A nanobody against the ATP synthase epsilon chain

A phenylalanine on a beta strand, with an aspartate two positions along, marked the site on this target, the ATP synthase epsilon chain from Eubacteriales. All structures and binding effects described here were predicted by computation, and none is an experimental finding.

Target sequence: MAEAKIRLRIVTPSKELYNDNADMVIMRGTSGDIGVLKGHQPLTTTLGYGLLKIKNGEKELISTLFGGFVDVQPDVITIITDSAEWLDDIDIKRAEDAKKRAEERLNSKDANIDFLRAELALKRANLRINSKR

Starting nanobody: QVQLVESGGGLVQAGGSLRLSCAASGFTSDDAYFGWYRQAPGKEREFVAAIHRSRDSRYYADSVKGRFTISRDNAKNTVYLQMNSLKPEDTAVYYCAVYIIKNSGNRKVKPYWGQGTQVTVSS

Co-folded model of the target and the binder:
Amino acid sequence: MAEAKIRLRIVTPSKELYNDNADMVIMRGTSGDIGVLKGHQPLTTTLGYGLLKIKNGEKELISTLFGGFVDVQPDVITIITDSAEWLDDIDIKRAEDAKKRAEERLNSKDANIDFLRAELALKRANLRINSKR
Amino acid sequence: QVQLVESGGGLVQAGGSLRLSCAASGFTSDDAYFGWYRQAPGKEREFVAAIHRSRDSRYYADSVKGRFTISRDNAKNTVYLQMNSLKPEDTAVYYCAVYIIKNSGNRKVKPYWGQGTQVTVSS
Repeated sequence: MAEAKIRLRIVTPSKELYNDNADMVIMRGTSGDIGVLKGHQPLTTTLGYGLLKIKNGEKELISTLFGGFVDVQPDVITIITDSAEWLDDIDIKRAEDAKKRAEERLNSKDANIDFLRAELALKRANLRINSKR
Repeated sequence: QVQLVESGGGLVQAGGSLRLSCAASGFTSDDAYFGWYRQAPGKEREFVAAIHRSRDSRYYADSVKGRFTISRDNAKNTVYLQMNSLKPEDTAVYYCAVYIIKNSGNRKVKPYWGQGTQVTVSS
């Protein structure tokens, strides 16, 4: 029944990725996963790097979700994220190439390497690759 | 046409405070989010804080929580970032952005950005 659903809106810098109902939304905050159902108390938080899972009826939709914030209200969730990509849209070859580049940077002895940025790039690549399994 | 103009940046000693302003024009939607982002040299742009235009919904990155406060003045269509207890790692160009949320599910939505204002925190 529609009464058990919450409106979910997901916006990236280039497009609106999703604007429909959901039974449940699971996303990665900076300190762990956050699960939201209809009626959840208002919640304001930033998003980490991980997967977004949307349950809507019998379907489960999965997207990468890399950074941003979420506005949880009792009847609507709005996610504004820097990067989101549906599981089916992920280019595995490109993700494997990005992983290789990140690993090379992490193994470098170059003092100018920003190791934090390289670790985040590796995490993004691994999340993309692993989401296809 | 949407315009965003930041001001209030500058040089400040560690432990000091600055207040950034972002004056907005060219839109009327109440379902919008103002955001502050920052980019330090050699780093990716990162989220700092956001506020909904009409609701009392406020969002902060963990790195600034408790030190920075976002607020708005809807009569002036202006959003503010009060930055207290500044640290050298807060040094960056700070950008104001607005996301205007529309009711249509298939329309492109993208943020509008200001030109940025430099904040430099010396030790």

Numbering is sequential along each chain, without an antibody scheme. At the start, binder Y33, F47, A50 and Y59 gathered around that phenylalanine, target F69, while CDR3 lay across target R9, V11 and P13. Each design made two substitutions in the reference, meaning the best nanobody so far.

The first design changed G to R at position 105 and K to D at position 110, two CDR3 sites without lasting target contact. Predicted binding was essentially unchanged, and the reference stayed. R105 remained free and D110 only grazed target S14 and K15, probably too peripheral for their charges to matter.

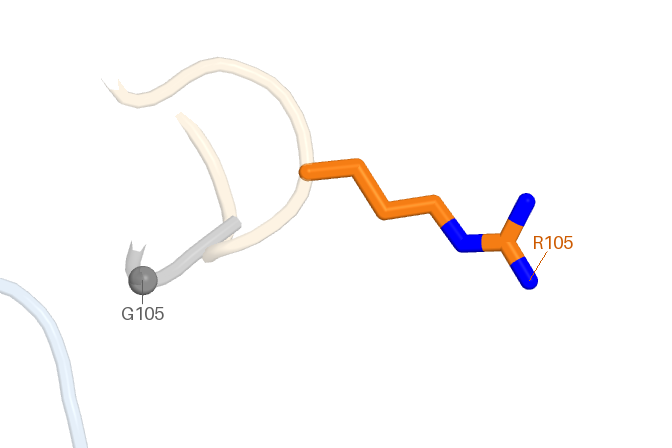
G to R at position 105, overlaid on the new pose with no target residue close enough to draw; close-ups show old side chains gray, new ones orange and target residues blue. Throughout, dashed lines are the polar contacts of just the one model drawn; some don't hold up in repeat predictions, and the text doesn't count them.

The second design changed D to Q at position 31 and Y to P at position 99. D31 had formed a salt bridge with target R9, and Y99 had covered target V11 and I80. The result was a large predicted loss, with no reliable binding pose. Glutamine lacks the charge and proline the broad ring, so either could have been responsible.

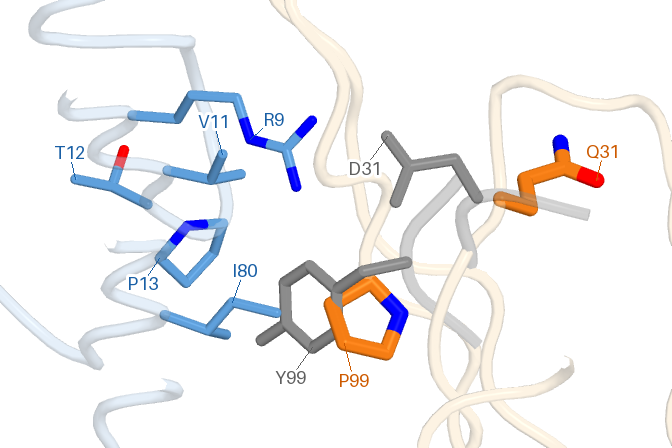
Y to P at 99 and D to Q at 31, overlaid on the reference pose near target R9, V11 and I80.

Next came Y to F at position 99, over target V11 and I80, and P to R at position 111, against target P13. This design ranked better and became the reference. F99 kept the same hydrophobic partners without a hydroxyl, while R111 lay along target V11 and K15. The less polar ring, the longer reach of arginine, or both may have helped.

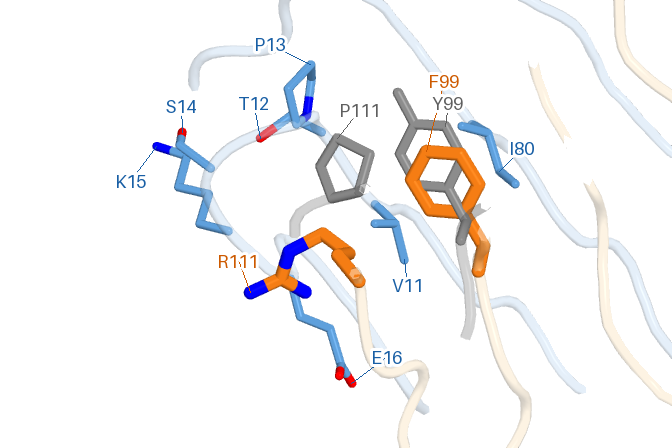
P to R at 111 and Y to F at 99, with target V11, P13, K15 and I80.

The fourth design changed R to K at position 58, which had no stable partner, and N to P at position 106, which made backbone hydrogen bonds with target R7 and N19. It ranked level with the reference and was not kept. K58 brushed target T44 and P106 lost contact, suggesting that those bonds contributed little.

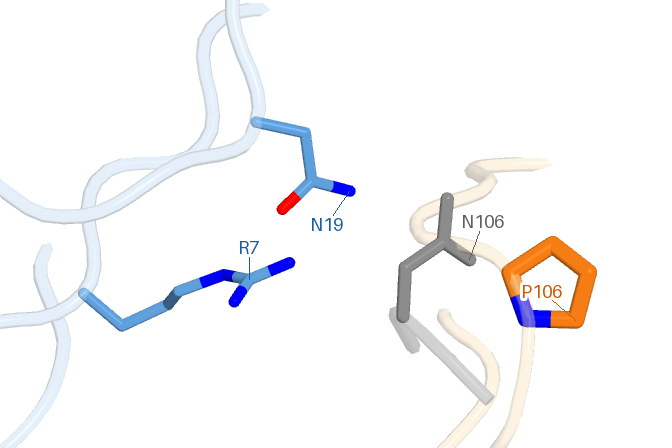
N to P at 106, with target R7 and N19.

The fifth design changed R to Y at position 55 and V to L at position 109. R55 had formed a salt bridge with target D71 and rested on target Q73, while V109 had touched target R9 and V11. Predicted binding was much weaker, and the pose was uncertain. Tyrosine cannot replace the ion pair, and leucine may have crowded its site.

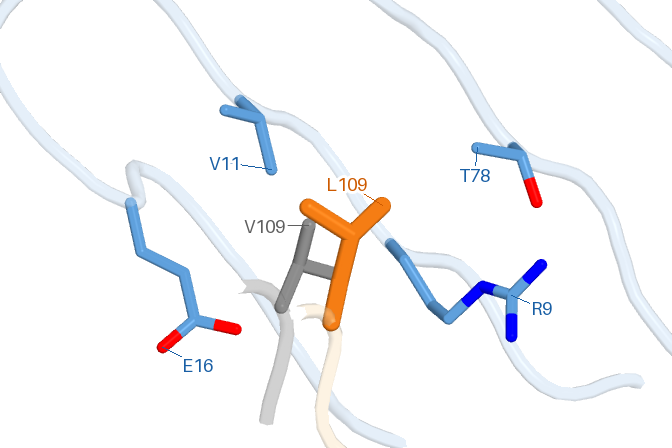
V to L at 109, with target R9, V11, E16 and T78.

The sixth design changed A to F at position 50, against target F69, and F to L at position 99, over target V11 and I80. It ranked far lower and yielded no dependable pose. A ring may not have fitted where a methyl group had met F69, or leucine may have covered its patch poorly.

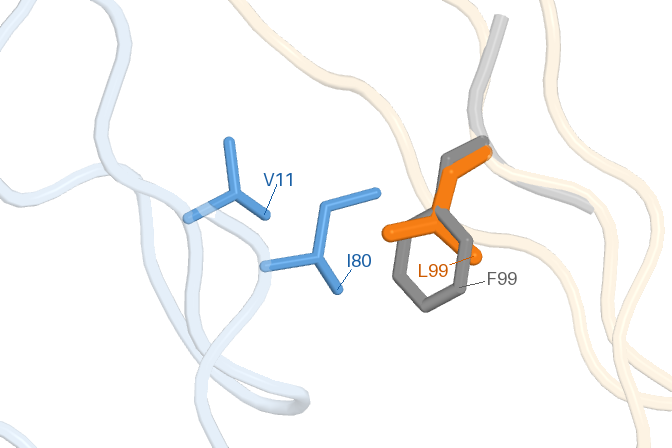
F to L at 99, overlaid on the reference pose beside target V11 and I80.

Y to G at position 33 was then paired with N to D at position 106. Y33 had contacted target F69, T78 and I80 and hydrogen-bonded to target D71, while N106 had bonded to target R7 and N19. A large predicted loss followed, leaving the pose unresolved. Since position 106 had tolerated proline, removal of the central tyrosine was the likelier cause.

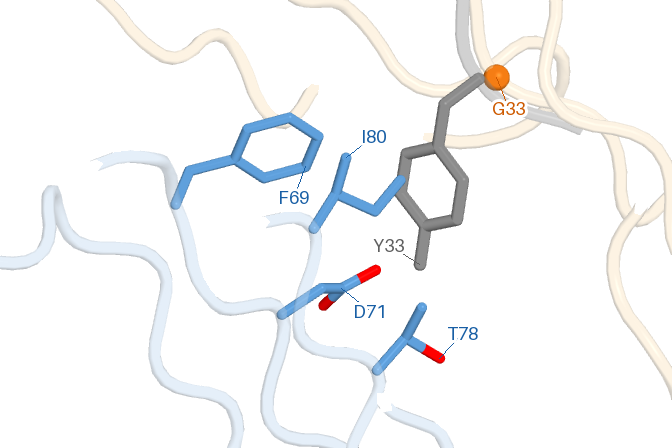
Y to G at 33, overlaid on the reference pose with target F69, D71, T78 and I80.

The eighth design changed Y to F at position 59, against target T44 and F69, and K to Y at position 108, which grazed target E16 and N19. It ranked worse. F59 kept both partners and added target V70 and D71, Y108 touched nothing steadily, and binder K43 no longer sat close to the like-charged target R117. These contacts did not readily explain the loss.

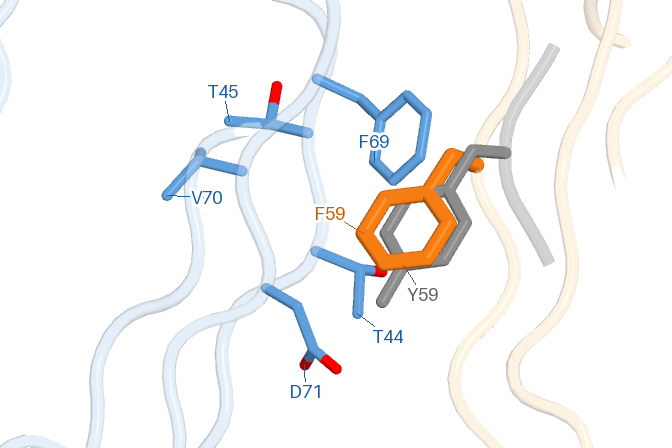
Y to F at 59, with target T44, F69, V70 and D71.

The ninth design changed Y to E at position 33 and F to R at position 99, whose rings together had covered target V11, F69, D71, T78 and I80. Predicted binding was far weaker, with no convincing pose. Charges probably suited this largely nonpolar surface badly, and glutamate could also have repelled target D71.

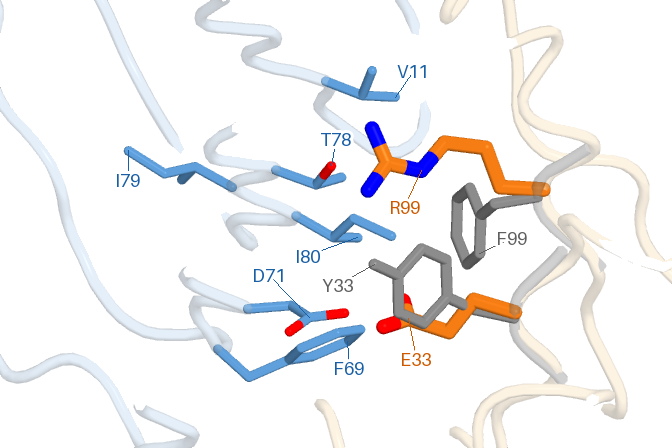
Y to E at 33 and F to R at 99, overlaid on the reference pose with target V11, F69, D71 and I80.

In the tenth design, R to P at position 55 accompanied I to V at position 101. The old residues had paired with target D71 and leaned on target R9, respectively. It ranked far worse and could not be placed reliably. Proline removed the charge and may have distorted CDR2, while valine offered less surface for packing.

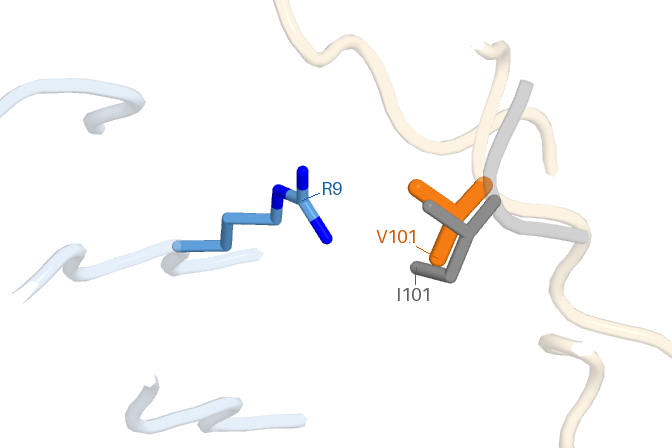
I to V at 101, overlaid on the reference pose beside target R9.

The eleventh design changed Y to H at position 33, the hydrogen-bond partner of target D71, and S to N at position 57, which rested on target T44. Predicted binding was weaker, and the nanobody sat differently. H33 retained only target F69, while N57 hydrogen-bonded to target D82. The smaller ring perhaps could not span the tyrosine's site.

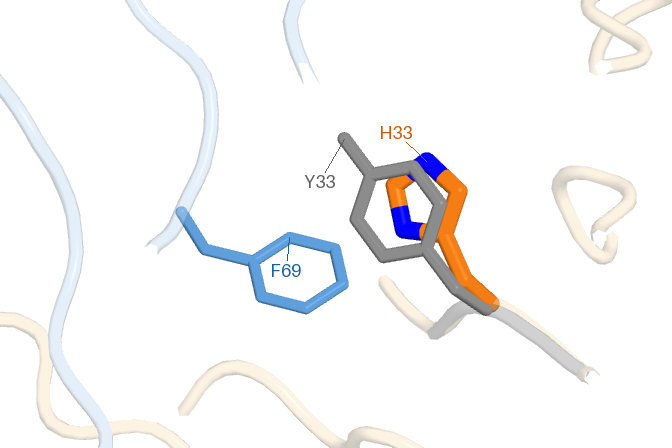
Y to H at 33, overlaid on the new pose beside target F69.

R to G at position 55 was next combined with K to Y at position 108. R55 had engaged target D71 and Q73, and K108 had skimmed target E16 and N19. The design ranked lower. Its pose shifted and neither new residue held a contact, plausibly because the salt bridge had helped orient the nanobody.

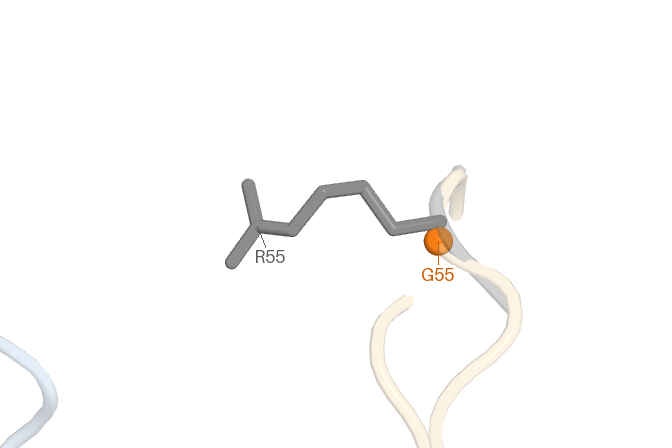
R to G at 55, overlaid on the new pose with no target residue within drawing range.

The thirteenth design changed the same two residues, with R to S at position 55 and K to Q at position 108. This too was a predicted loss, with an altered pose and no lasting contact from either. The missing salt bridge was again a likely cause, although both designs had also removed the charge at 108.

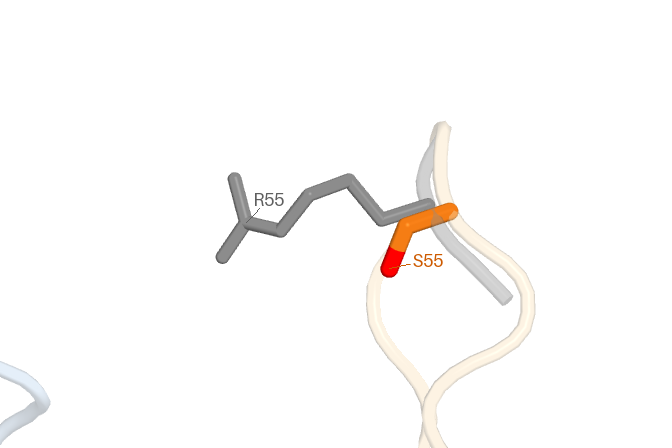
R to S at 55, overlaid on the new pose with no target residue near enough to show.

The fourteenth design changed F to D at position 99, over target V11 and I80, and R to Y at position 111, along target V11 and K15. It ranked much lower, and its pose was doubtful. Burying a carboxylate against hydrophobic side chains was probably costly, though the tyrosine may have contributed.

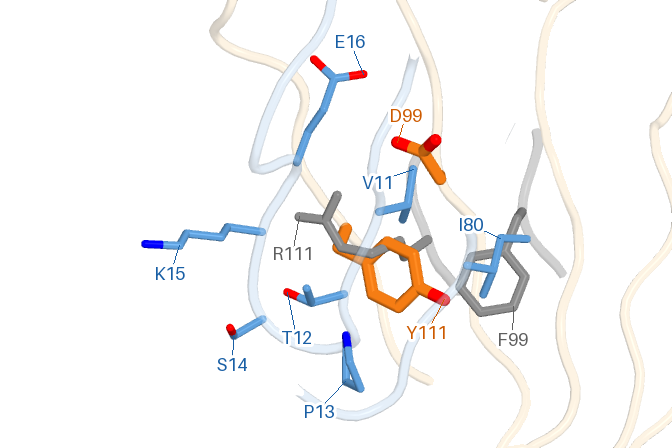
R to Y at 111 and F to D at 99, with target V11, P13, K15 and I80.

The fifteenth design changed K to R at position 108, lightly touching target E16 and N19, and R to D at position 111, against target V11 and K15. Predicted binding became far weaker, without a trustworthy pose. The first substitution conserved charge, so the short acidic side chain near target V11 and E16 was the stronger suspect.

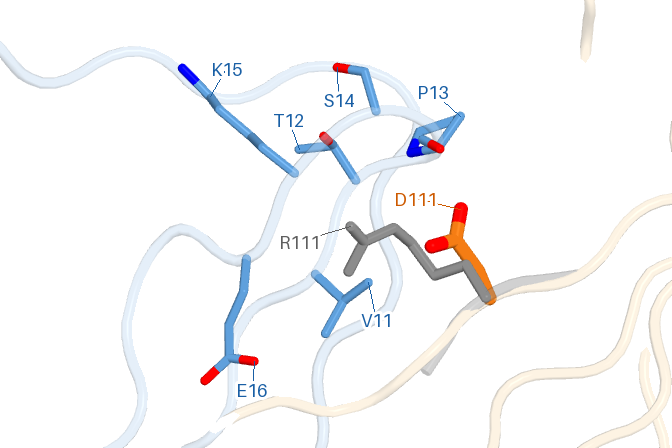
R to D at 111, overlaid on the reference pose with target V11, K15 and E16.

Then came R to L at position 55, the partner of target D71, and V to W at position 109, against target R9 and V11. The predicted loss was large, and no clear pose emerged. As in the fifth design, a lost salt bridge coincided with added bulk at 109, so their effects could not be separated.

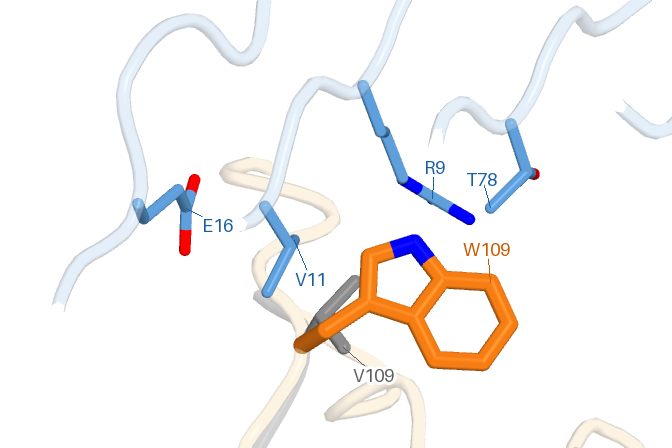
V to W at 109, overlaid on the reference pose with target R9, V11, E16 and T78.

The seventeenth design changed S to A at position 57, against target T44, and I to F at position 101, against target R9. Predicted binding was stronger, and this became the reference. A57 only brushed T44, but F101 spread across target R9, V11, T78 and I80. That wider coverage probably outweighed a new approach of binder R107 to the like-charged target R7.

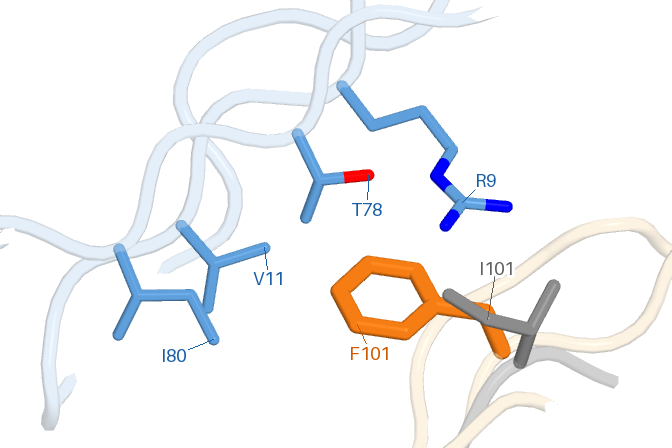
I to F at 101, with target R9, V11, T78 and I80.

The eighteenth design changed Y to P at position 59 and K to R at position 108. Y59 had contacted target T44 and F69 and hydrogen-bonded to target D71, while K108 had grazed target E16. The pair gave a predicted gain and was kept. P59 held T44 and F69 without the hydrogen bond, R108 skimmed target E16 and N19, and binder R107 no longer lay close to target R7. Compact packing or reduced repulsion may have helped.

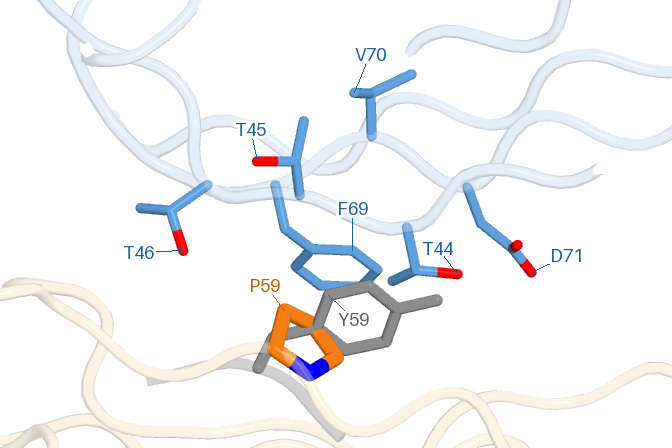
Y to P at 59, with target T44, T46, F69 and D71.

That design was the best overall, ranking far higher than the start with a confidently modelled interface. It carried A57, P59, F99, F101, R108 and R111.

Final nanobody: QVQLVESGGGLVQAGGSLRLSCAASGFTSDDAYFGWYRQAPGKEREFVAAIHRSRDARPYADSVKGRFTISRDNAKNTVYLQMNSLKPEDTAVYYCAVFIFKNSGNRRVKRYWGQGTQVTVSS

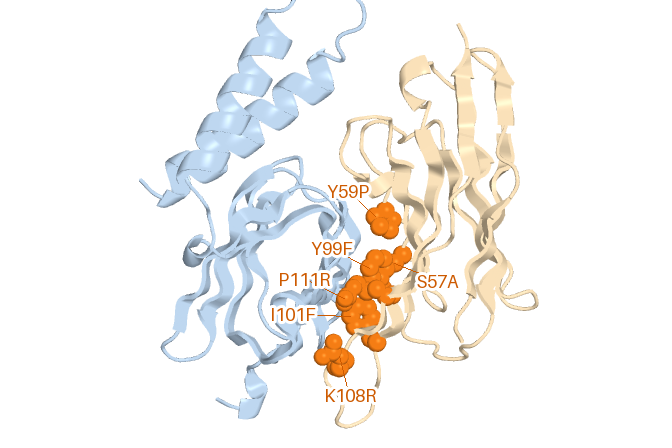
The final complex, with the target pale blue, the binder pale orange and side chains that differ from the start as orange spheres.

Because substitutions came in pairs, the preferences at individual positions remained inferences. The predictions favored aromatic cover for the target's strands, with binder Y33 spanning F69, D71, T78 and I80, and binder F99 and F101 over V11 and its neighbors. Target F69 was also met by binder F47 and the compact A50 and P59. Around this core, they favored complementary charges, with binder R55 against target D71, binder D31 against target R9, and framework K43 and E46 against target D114 and R117. Binder V109 and the long side chain of R111 completed the cover of target V11.

The predictions argued against shrinking or charging the binder's rings at 33 and 99, giving up R55, adding bulk at 50 or 109, and placing an acid at 111. Binder positions 58, 105, 106 and 110 appeared to leave more freedom.